Talking through a designed minibinder for an oxidase-family domain

The most distinctive feature of this site is a tryptophan. It sits in a loop of the target, beside a strand that offers methionine and proline, and any binder landing here has to deal with that broad aromatic surface. Near it are two quite different neighborhoods: a pocket lined by glycines, a threonine, an isoleucine and a methionine, and a helix that carries positive charge.

The target is a pyridoxamine 5'-phosphate oxidase N-terminal domain-containing protein from unclassified Acidobacteriota. The binder is a minibinder of 74 residues. The structures are models, and whether a substitution helps, hurts or does nothing is likewise a computed judgment, not a laboratory measurement.

Target sequence: MSDLEDASYTDMPKEKQRAKKPQASRPHMPGYGIDEDRKGLLRWAWAVDLLSKTRNYFFTTVRSDGRPHVMPVWGVWMGDRFYFGTGRKSVKARNLAVNANCVLCPGGADKAVILEGTAAKVTDKSILKKFAAAYLKKYKFDITTMNEPVYSIRPRVVYGQIEKSYVKTATRWTF

Starting binder sequence: SELSADMTYEEFKEWIEEMFGLLKIFMGDEELYKEFLEEMYEKLKAGNYSPQALFMAAYEFYKEHGMDKDFPFF

Predicted structure:
Amino acid sequence: MSDLEDASYTDMPKEKQRAKKPQASRPHMPGYGIDEDRKGLLRWAWAVDLLSKTRNYFFTTVRSDGRPHVMPVWGVWMGDRFYFGTGRKSVKARNLAVNANCVLCPGGADKAVILEGTAAKVTDKSILKKFAAAYLKKYKFDITTMNEPVYSIRPRVVYGQIEKSYVKTATRWTF
Amino acid sequence: SELSADMTYEEFKEWIEEMFGLLKIFMGDEELYKEFLEEMYEKLKAGNYSPQALFMAAYEFYKEHGMDKDFPFF
Repeated sequence: MSDLEDASYTDMPKEKQRAKKPQASRPHMPGYGIDEDRKGLLRWAWAVDLLSKTRNYFFTTVRSDGRPHVMPVWGVWMGDRFYFGTGRKSVKARNLAVNANCVLCPGGADKAVILEGTAAKVTDKSILKKFAAAYLKKYKFDITTMNEPVYSIRPRVVYGQIEKSYVKTATRWTF
Repeated sequence: SELSADMTYEEFKEWIEEMFGLLKIFMGDEELYKEFLEEMYEKLKAGNYSPQALFMAAYEFYKEHGMDKDFPFF
């Protein structure tokens, strides 16, 4: 189904309703000195590169009582979203069963990407096969041997920044 | 560095900490971590020594100790 958010603007061609790149803008952080112009905005490809190349990610879920839970995960960026596996009895899996909202942050010192989105179980066998192949290439581990669920994280908003040039590079991508 | 069945214990410990360093951090108990390393080293010497086999064994170790609810990486 096409993007319901754009239902009131139905004149868009169908191919363009499947946007491949998110919209980039400045994060709203008054008083932090962030540049107002578009010069210095990070490209989405920069964020995808970091999301793809990073080995360890901090993954945040919401407990049923509202308290956050953070654990590292391994995972892969494929296409337009992030994929990971976790044990069905994990705190991550239990939290996601009640609240699909989550945050994913690649580990790193100089560069930050903060992905806010929603997680869903992956059932498509073709996607699961591609995921297992990419995971094996990245981590040298055949994740299918775990026989545990795989989730996708669909981004809603992503933030990016380079520490040494924060005011110049702070970027917000909306999907 | 590559995983090899003829590694010394110290070479193996360094390999684990390079590849799976979060296991040490999230185990949080130095004596339990030592037990974990010894168990994984025995699997290496016994010929069950692929990164695959070691990851599986690490997950099983966490399960045996009731820690699989918060296993790092997975």

The tryptophan is target Trp74. In the starting model, binder Phe55 and Phe73 lie against it. Binder Phe74, the last residue, fills the pocket formed by target Gly85, Thr86, Gly87, Ile143, Met146 and Glu148, while its backbone hydrogen-bonds to target Thr86 and Lys92. Binder Gln52 hydrogen-bonds to target Thr145 and to the backbone of target Asp142. Binder Lys69 pairs backbone to backbone with target Val91, close to the positive charge of target Arg94. This design is the first incumbent, and each trial changes the incumbent of the moment.

1. Trial 1 makes M19L and F74K together. The double variant is predicted to bind the target more loosely than the incumbent, which stays. Binder Met19, on the first helix, has no lasting contact with the target to lose. Binder Phe74 has a whole pocket to lose, and with lysine there the model no longer places either changed residue reliably. A likely reason is that a charged side chain suits this largely nonpolar pocket poorly, though the pair is not separated here.

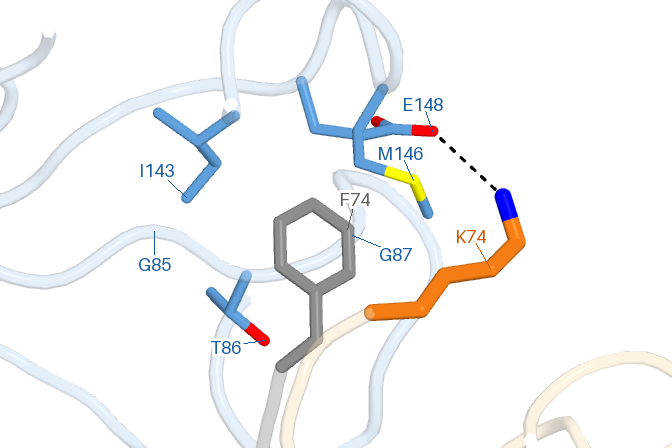
Close-up of F74K on the binder, with the old side chain gray, the new one orange, and target residues Gly85, Thr86, Gly87, Ile143, Met146 and Glu148 blue. These views use one predicted model apiece and draw its polar contacts as dashes; the description keeps to bonds found in a majority of the models.

2. Trial 2 is a single substitution, M56D. Against the incumbent, it is predicted to leave a poorer binder, so the incumbent stays. Binder Met56 is on the fourth helix, where it rests on target Phe141 and Met146. Aspartate there has no reliably modelled position. The probable reason is simple: a nonpolar side chain facing an aromatic ring and a methionine is replaced by a short, negatively charged one.

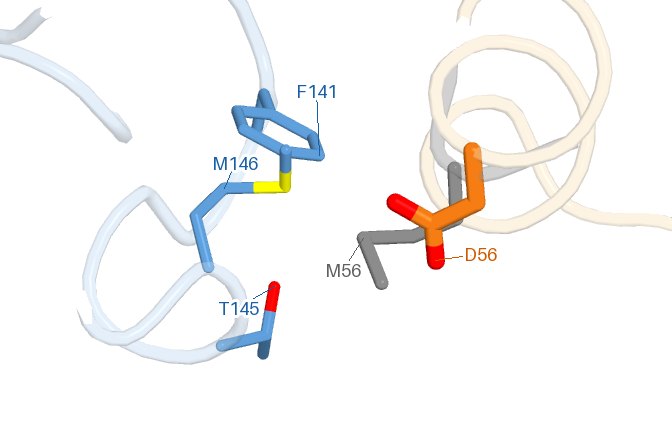
Close-up of M56D on the binder, with target residues Phe141, Thr145 and Met146.

3. Trial 3 is K69I, in the loop near the end of the binder. Versus the incumbent, the variant is probably an equally good binder, and the incumbent is kept. The lysine's backbone pairing with target Val91 disappears, and isoleucine finds no stable partner on the target. But the lysine also held its positive charge near that of target Arg94, so losing an unfavorable neighbor may offset losing the pairing.

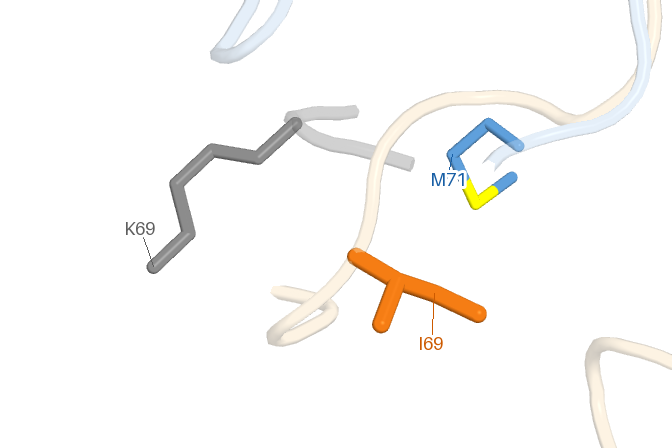
Close-up of K69I, with the old binder laid onto the new pose and target residue Met71 drawn.

4. Trial 4 combines P51V, D68E and K69E. When the three are introduced into the incumbent, predicted binding improves, and this variant becomes the new incumbent. Binder Glu69 keeps the backbone pairing with target Val91 and adds a salt bridge to target Arg94, where lysine had set like charges side by side. Binder Glu68 now lies against target Lys89, though it also comes near the negative charge of target Glu148. Binder Val51, at the fourth helix, makes only slight contact with target Tyr139 and Lys140. The charge reversal at 69 is the most plausible contributor, but the trial does not isolate it.

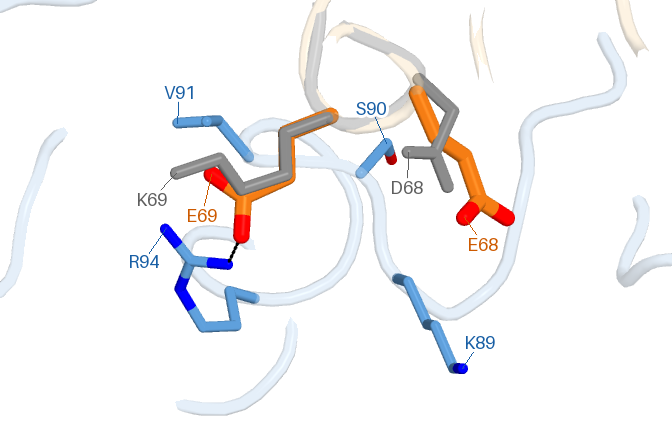
Close-up of K69E and D68E on the binder, with target residues Lys89, Ser90, Val91 and Arg94.

5. Trial 5 puts the opposite charge at the same position: E69R. The variant binds the target worse, probably, and the incumbent stays. The salt bridge to target Arg94 is gone, replaced by two positive charges near each other, and the backbone pairing with target Val91 is lost too. Since only this residue changes, the comparison is clean: in this context glutamate is favored over arginine, and charge is the likely reason.

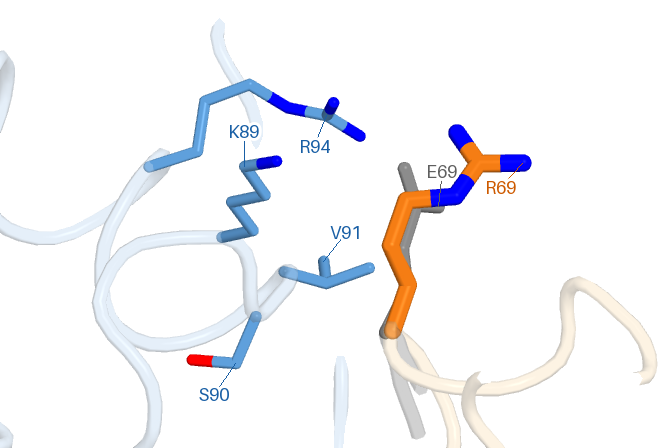
Close-up of E69R on the binder, with target residues Lys89, Ser90, Val91 and Arg94.

6. Trial 6 is G21P, in the loop after the first helix. It is likely an improvement, and it is carried forward as the new incumbent. Glycine has no side chain to offer, and here it makes no stable contact; binder Pro21 rests on target Asn56. Other contacts shift as well. Binder Val51 reaches target Trp74, and binder Pro72 and Phe73 both settle on target Pro72, while binder Leu22 leaves target Pro72 and binder Met56 leaves target Thr145. The added nonpolar surface of proline may account for part of the gain.

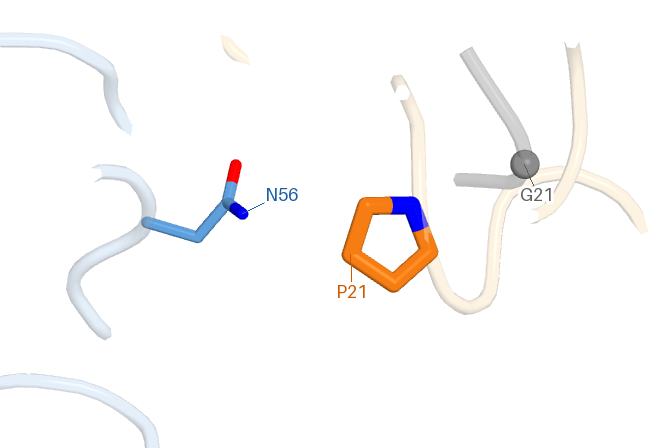
Close-up of G21P on the binder, with target residue Asn56.

7. Trial 7 makes S4N, Y41F and A58S together. The triple variant is predicted to bind more loosely than the incumbent, which is retained. None of the three positions touches the target before or after. The one recorded change is indirect: binder Val51 loses its contact with target Trp74. The contacts do not say which substitution is responsible, or why.

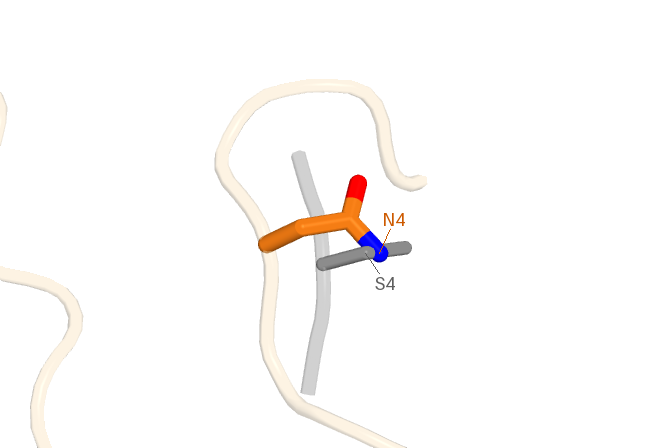
Close-up of S4N on the binder, where no target residue is near enough to be drawn.

8. Trial 8 combines F20M, D70S and F74Y. Against the incumbent, the three are predicted to leave a much poorer binder, and the incumbent stays. Binder Tyr74 keeps every pocket contact that phenylalanine made, and the backbone hydrogen bonds too. At position 20, though, phenylalanine lies firmly on target Trp74 and methionine only grazes it. Binder Asp70, which brushes target Met71 and Val91, becomes a serine near Met71 alone. Binder Pro21, Val51 and Glu68 also leave target Asn56, Trp74 and Lys89, against small gains by Leu22 and Val51 elsewhere. Losing an aromatic partner for the tryptophan is a reasonable suspect, not a proven one.

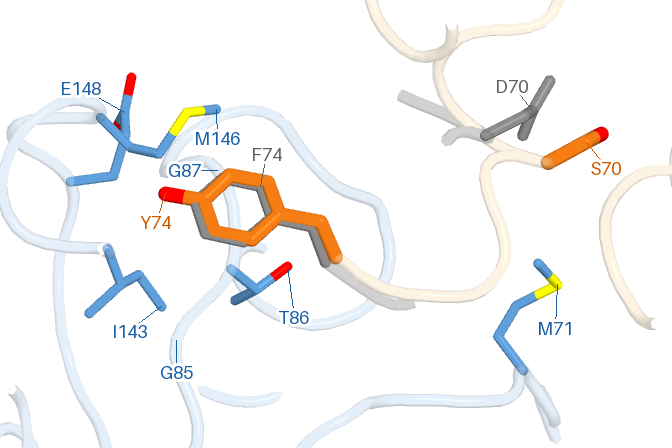
Close-up of F74Y and D70S on the binder, with target residues Met71, Gly85, Thr86, Gly87, Ile143, Met146 and Glu148.

9. Trial 9 takes S4N alone. Versus the incumbent, the variant is probably an equally good binder, and the incumbent is kept. Position 4 is away from the target with either side chain. Binder Glu68 does lose its contact with target Lys89, apparently at little cost. Because this is the same incumbent as in trial 7, S4N by itself is unlikely to explain that earlier decline.

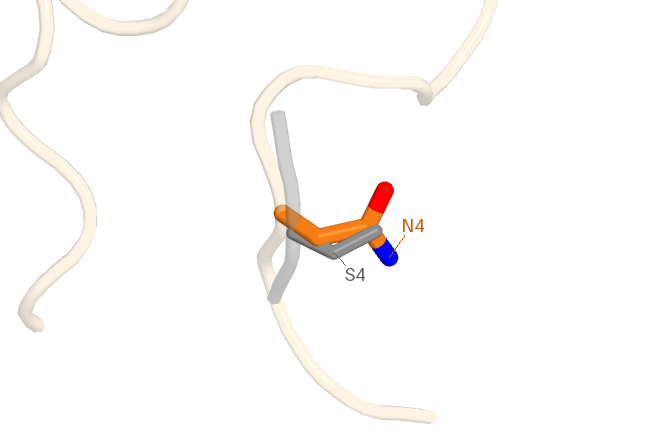
Close-up of S4N on the binder, with no target residue near enough to be drawn.

10. Trial 10 pairs F26L with N48A. When both are introduced into the incumbent, predicted binding improves, and the result is the new incumbent. Binder Phe26, on the second helix, lies on target Met71 and Pro72; leucine keeps only the proline. Binder residue 48, in a loop, touches nothing on the target either way. So the contacts shrink slightly while the prediction rises, and they do not explain the gain. Nor can it be assigned to one of the two.

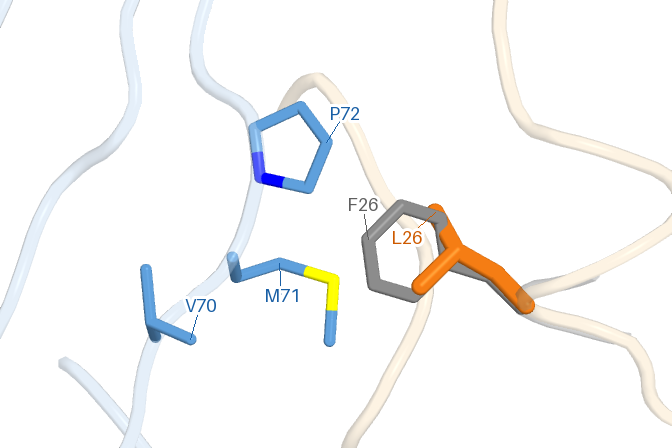
Close-up of F26L on the binder, with target residues Val70, Met71 and Pro72.

11. Trial 11 makes S4N, L22G and F36Y. The variant binds the target worse, probably, and the incumbent stays. Binder Leu22 sits on target Phe58, and glycine leaves that ring without its partner. Binder Pro72 also leaves target Met71, while binder Phe55 gains target Met146. Residues 4 and 36 do not contact the target. Loss of the nonpolar leucine is the likeliest cause, although F36Y is not ruled out.

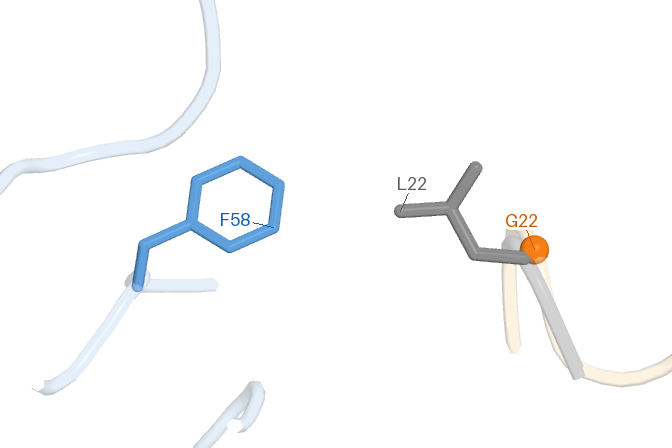
Close-up of L22G on the binder, with target residue Phe58.

12. Trial 12 makes I25E and E64K, on the second and fourth helices. Together they are likely a wash, and the incumbent is kept. Neither residue has a stable target contact before or after, which fits a neutral prediction even though both substitutions change charge.

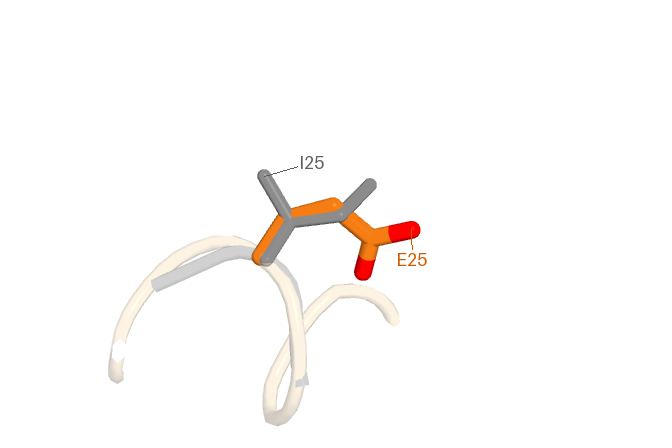
Close-up of I25E on the binder, with no target residue near enough to be drawn.

13. Trial 13 combines S4N and A58S. The pair is predicted to bind the target just like the incumbent, which stays. Both sites remain clear of the target. Set beside trial 7, this turns suspicion toward Y41F, but only tentatively, because the incumbent has changed since then.

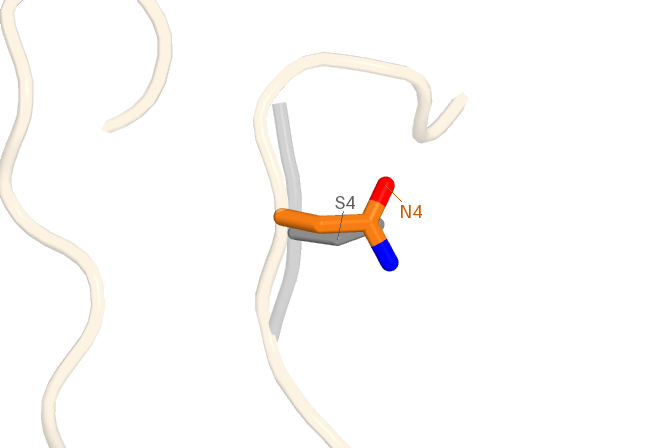
Close-up of S4N on the binder, with no target residue near enough to be drawn.

14. Trial 14 makes P21T and F74M. Against the incumbent, they are predicted to leave a poorer binder, so the incumbent stays. Binder Thr21 trades proline's contact with target Asn56 for a hydrogen bond to it. Binder Met74 keeps most of the pocket and both backbone hydrogen bonds but loses target Gly87. Binder Val51 leaves target Trp74, and binder Phe55 gains target Met146. Methionine lacks the aromatic ring, which may matter in this pocket, but the two substitutions are not separated.

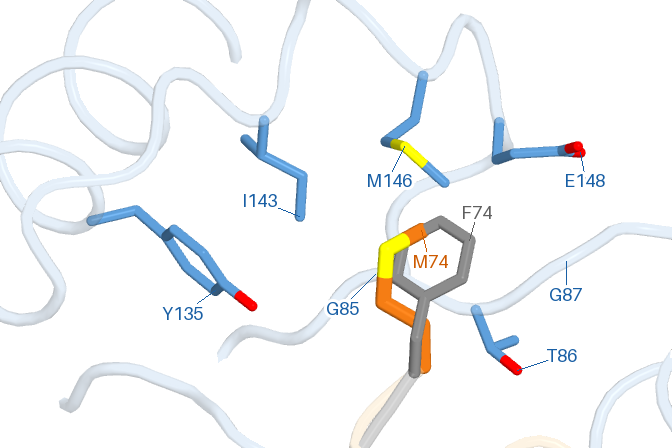
Close-up of F74M on the binder, with target residues Gly85, Thr86, Gly87, Tyr135, Ile143, Met146 and Glu148.

15. Trial 15 makes F71I and P72V, both in the final loop. The variant is probably much the weaker binder, and the incumbent stays. Position 71 has only marginal contacts with either side chain. Binder Pro72 touches target Met71 and Pro72, and valine keeps only the proline. Next door, binder Phe73 loses its backbone pairing with target Trp74, perhaps the more telling loss. New contacts from binder Phe55 to target Met146 and from binder Tyr59 to target Glu148 evidently do not compensate.

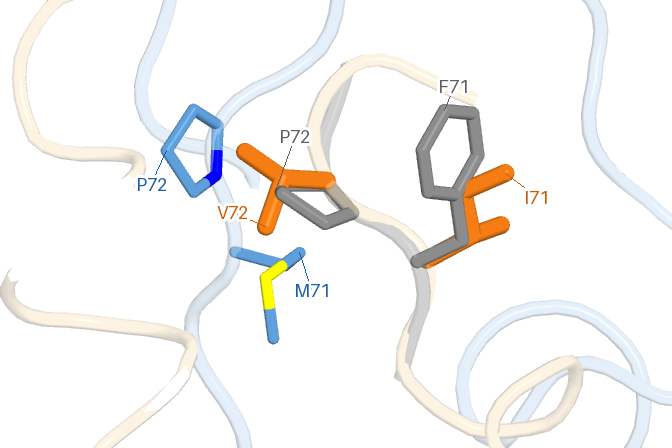
Close-up of P72V and F71I on the binder, with target residues Met71 and Pro72.

16. Trial 16 makes F20A, F73L and F74K. When all three enter the incumbent, predicted binding declines sharply, and the incumbent stays. Binder Phe20 and Phe73 both lie on target Trp74, and Phe74 fills the neighboring pocket. The model no longer places any of the three replacements with confidence. Removing three aromatic rings at once, and adding a charge, plausibly strips away much of the nonpolar contact.

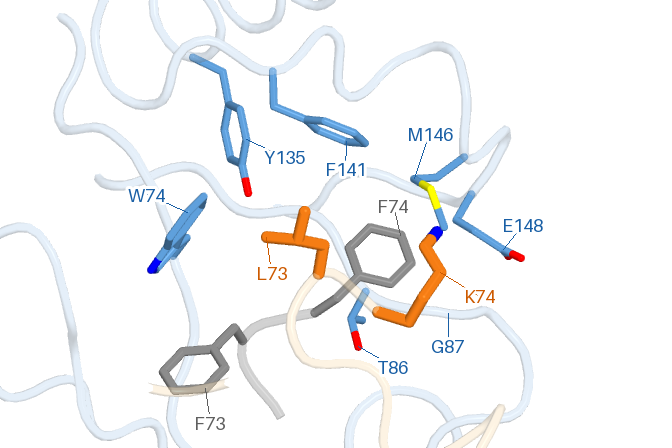
Close-up of F74K and F73L on the binder, with target residues Trp74, Thr86, Gly87, Tyr135, Phe141, Met146 and Glu148.

17. Trial 17 makes E69L and P72A. The variant binds the target far worse, probably, and the incumbent stays. Leucine cannot form the salt bridge that binder Glu69 makes with target Arg94, and alanine is smaller than the proline that rests on target Met71 and Pro72. Neither new residue is placed dependably. Lost charge pairing is a fair inference, but the shares of the two substitutions are unknown.

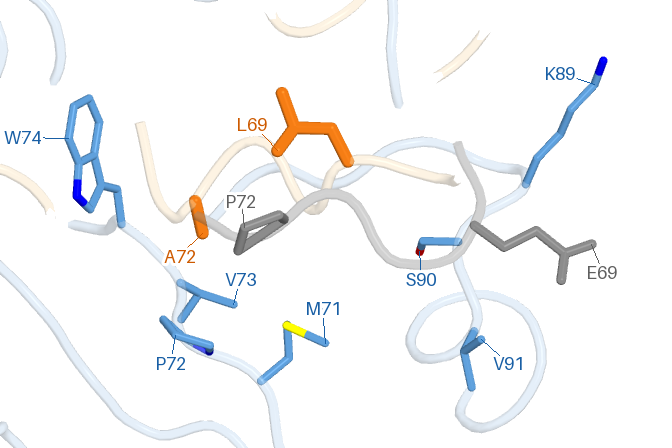
Close-up of P72A and E69L, with the variant laid onto the earlier design's pose and target residues Met71, Pro72, Val73, Trp74, Lys89, Ser90 and Val91 drawn.

The overall best is therefore the incumbent from trial 10. It carries G21P, F26L, N48A, P51V, D68E and K69E, and is predicted to bind far better than the starting design.

Final binder sequence: SELSADMTYEEFKEWIEEMFPLLKILMGDEELYKEFLEEMYEKLKAGAYSVQALFMAAYEFYKEHGMEEDFPFF

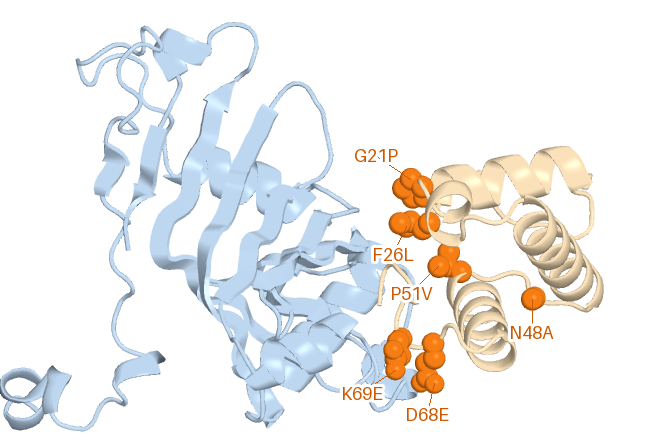
The whole final complex, with the target pale blue, the binder pale orange, and the side chains that differ from the start shown as orange spheres.

So what does this target want? Around target Trp74, the predictions favor nonpolar and especially aromatic side chains: binder Phe20, Phe55 and Phe73 all lie there, though positions 20 and 73 change only in company and 55 is never varied. In the pocket beside it, keep phenylalanine at 74. Lysine, tyrosine and methionine all appear in weaker variants, always with other substitutions, so lysine is the one to avoid most firmly on chemical grounds. Facing target Arg94, position 69 favors glutamate. Arginine is worse in a clean comparison, while lysine and isoleucine are about equal to each other in the original design.

Keep position 56 nonpolar, since aspartate alone weakens the prediction. Leucine at 22, against target Phe58, and proline at 72 look worth keeping, with the doubt that their replacements never come alone. Proline at 21 is favored over glycine. Gln52, with its hydrogen bonds to target Asp142 and Thr145, is untested but sensible to preserve. Away from the interface, S4N is neutral by itself, yet trial 7 is a reminder that residues far from the target are not automatically free to change.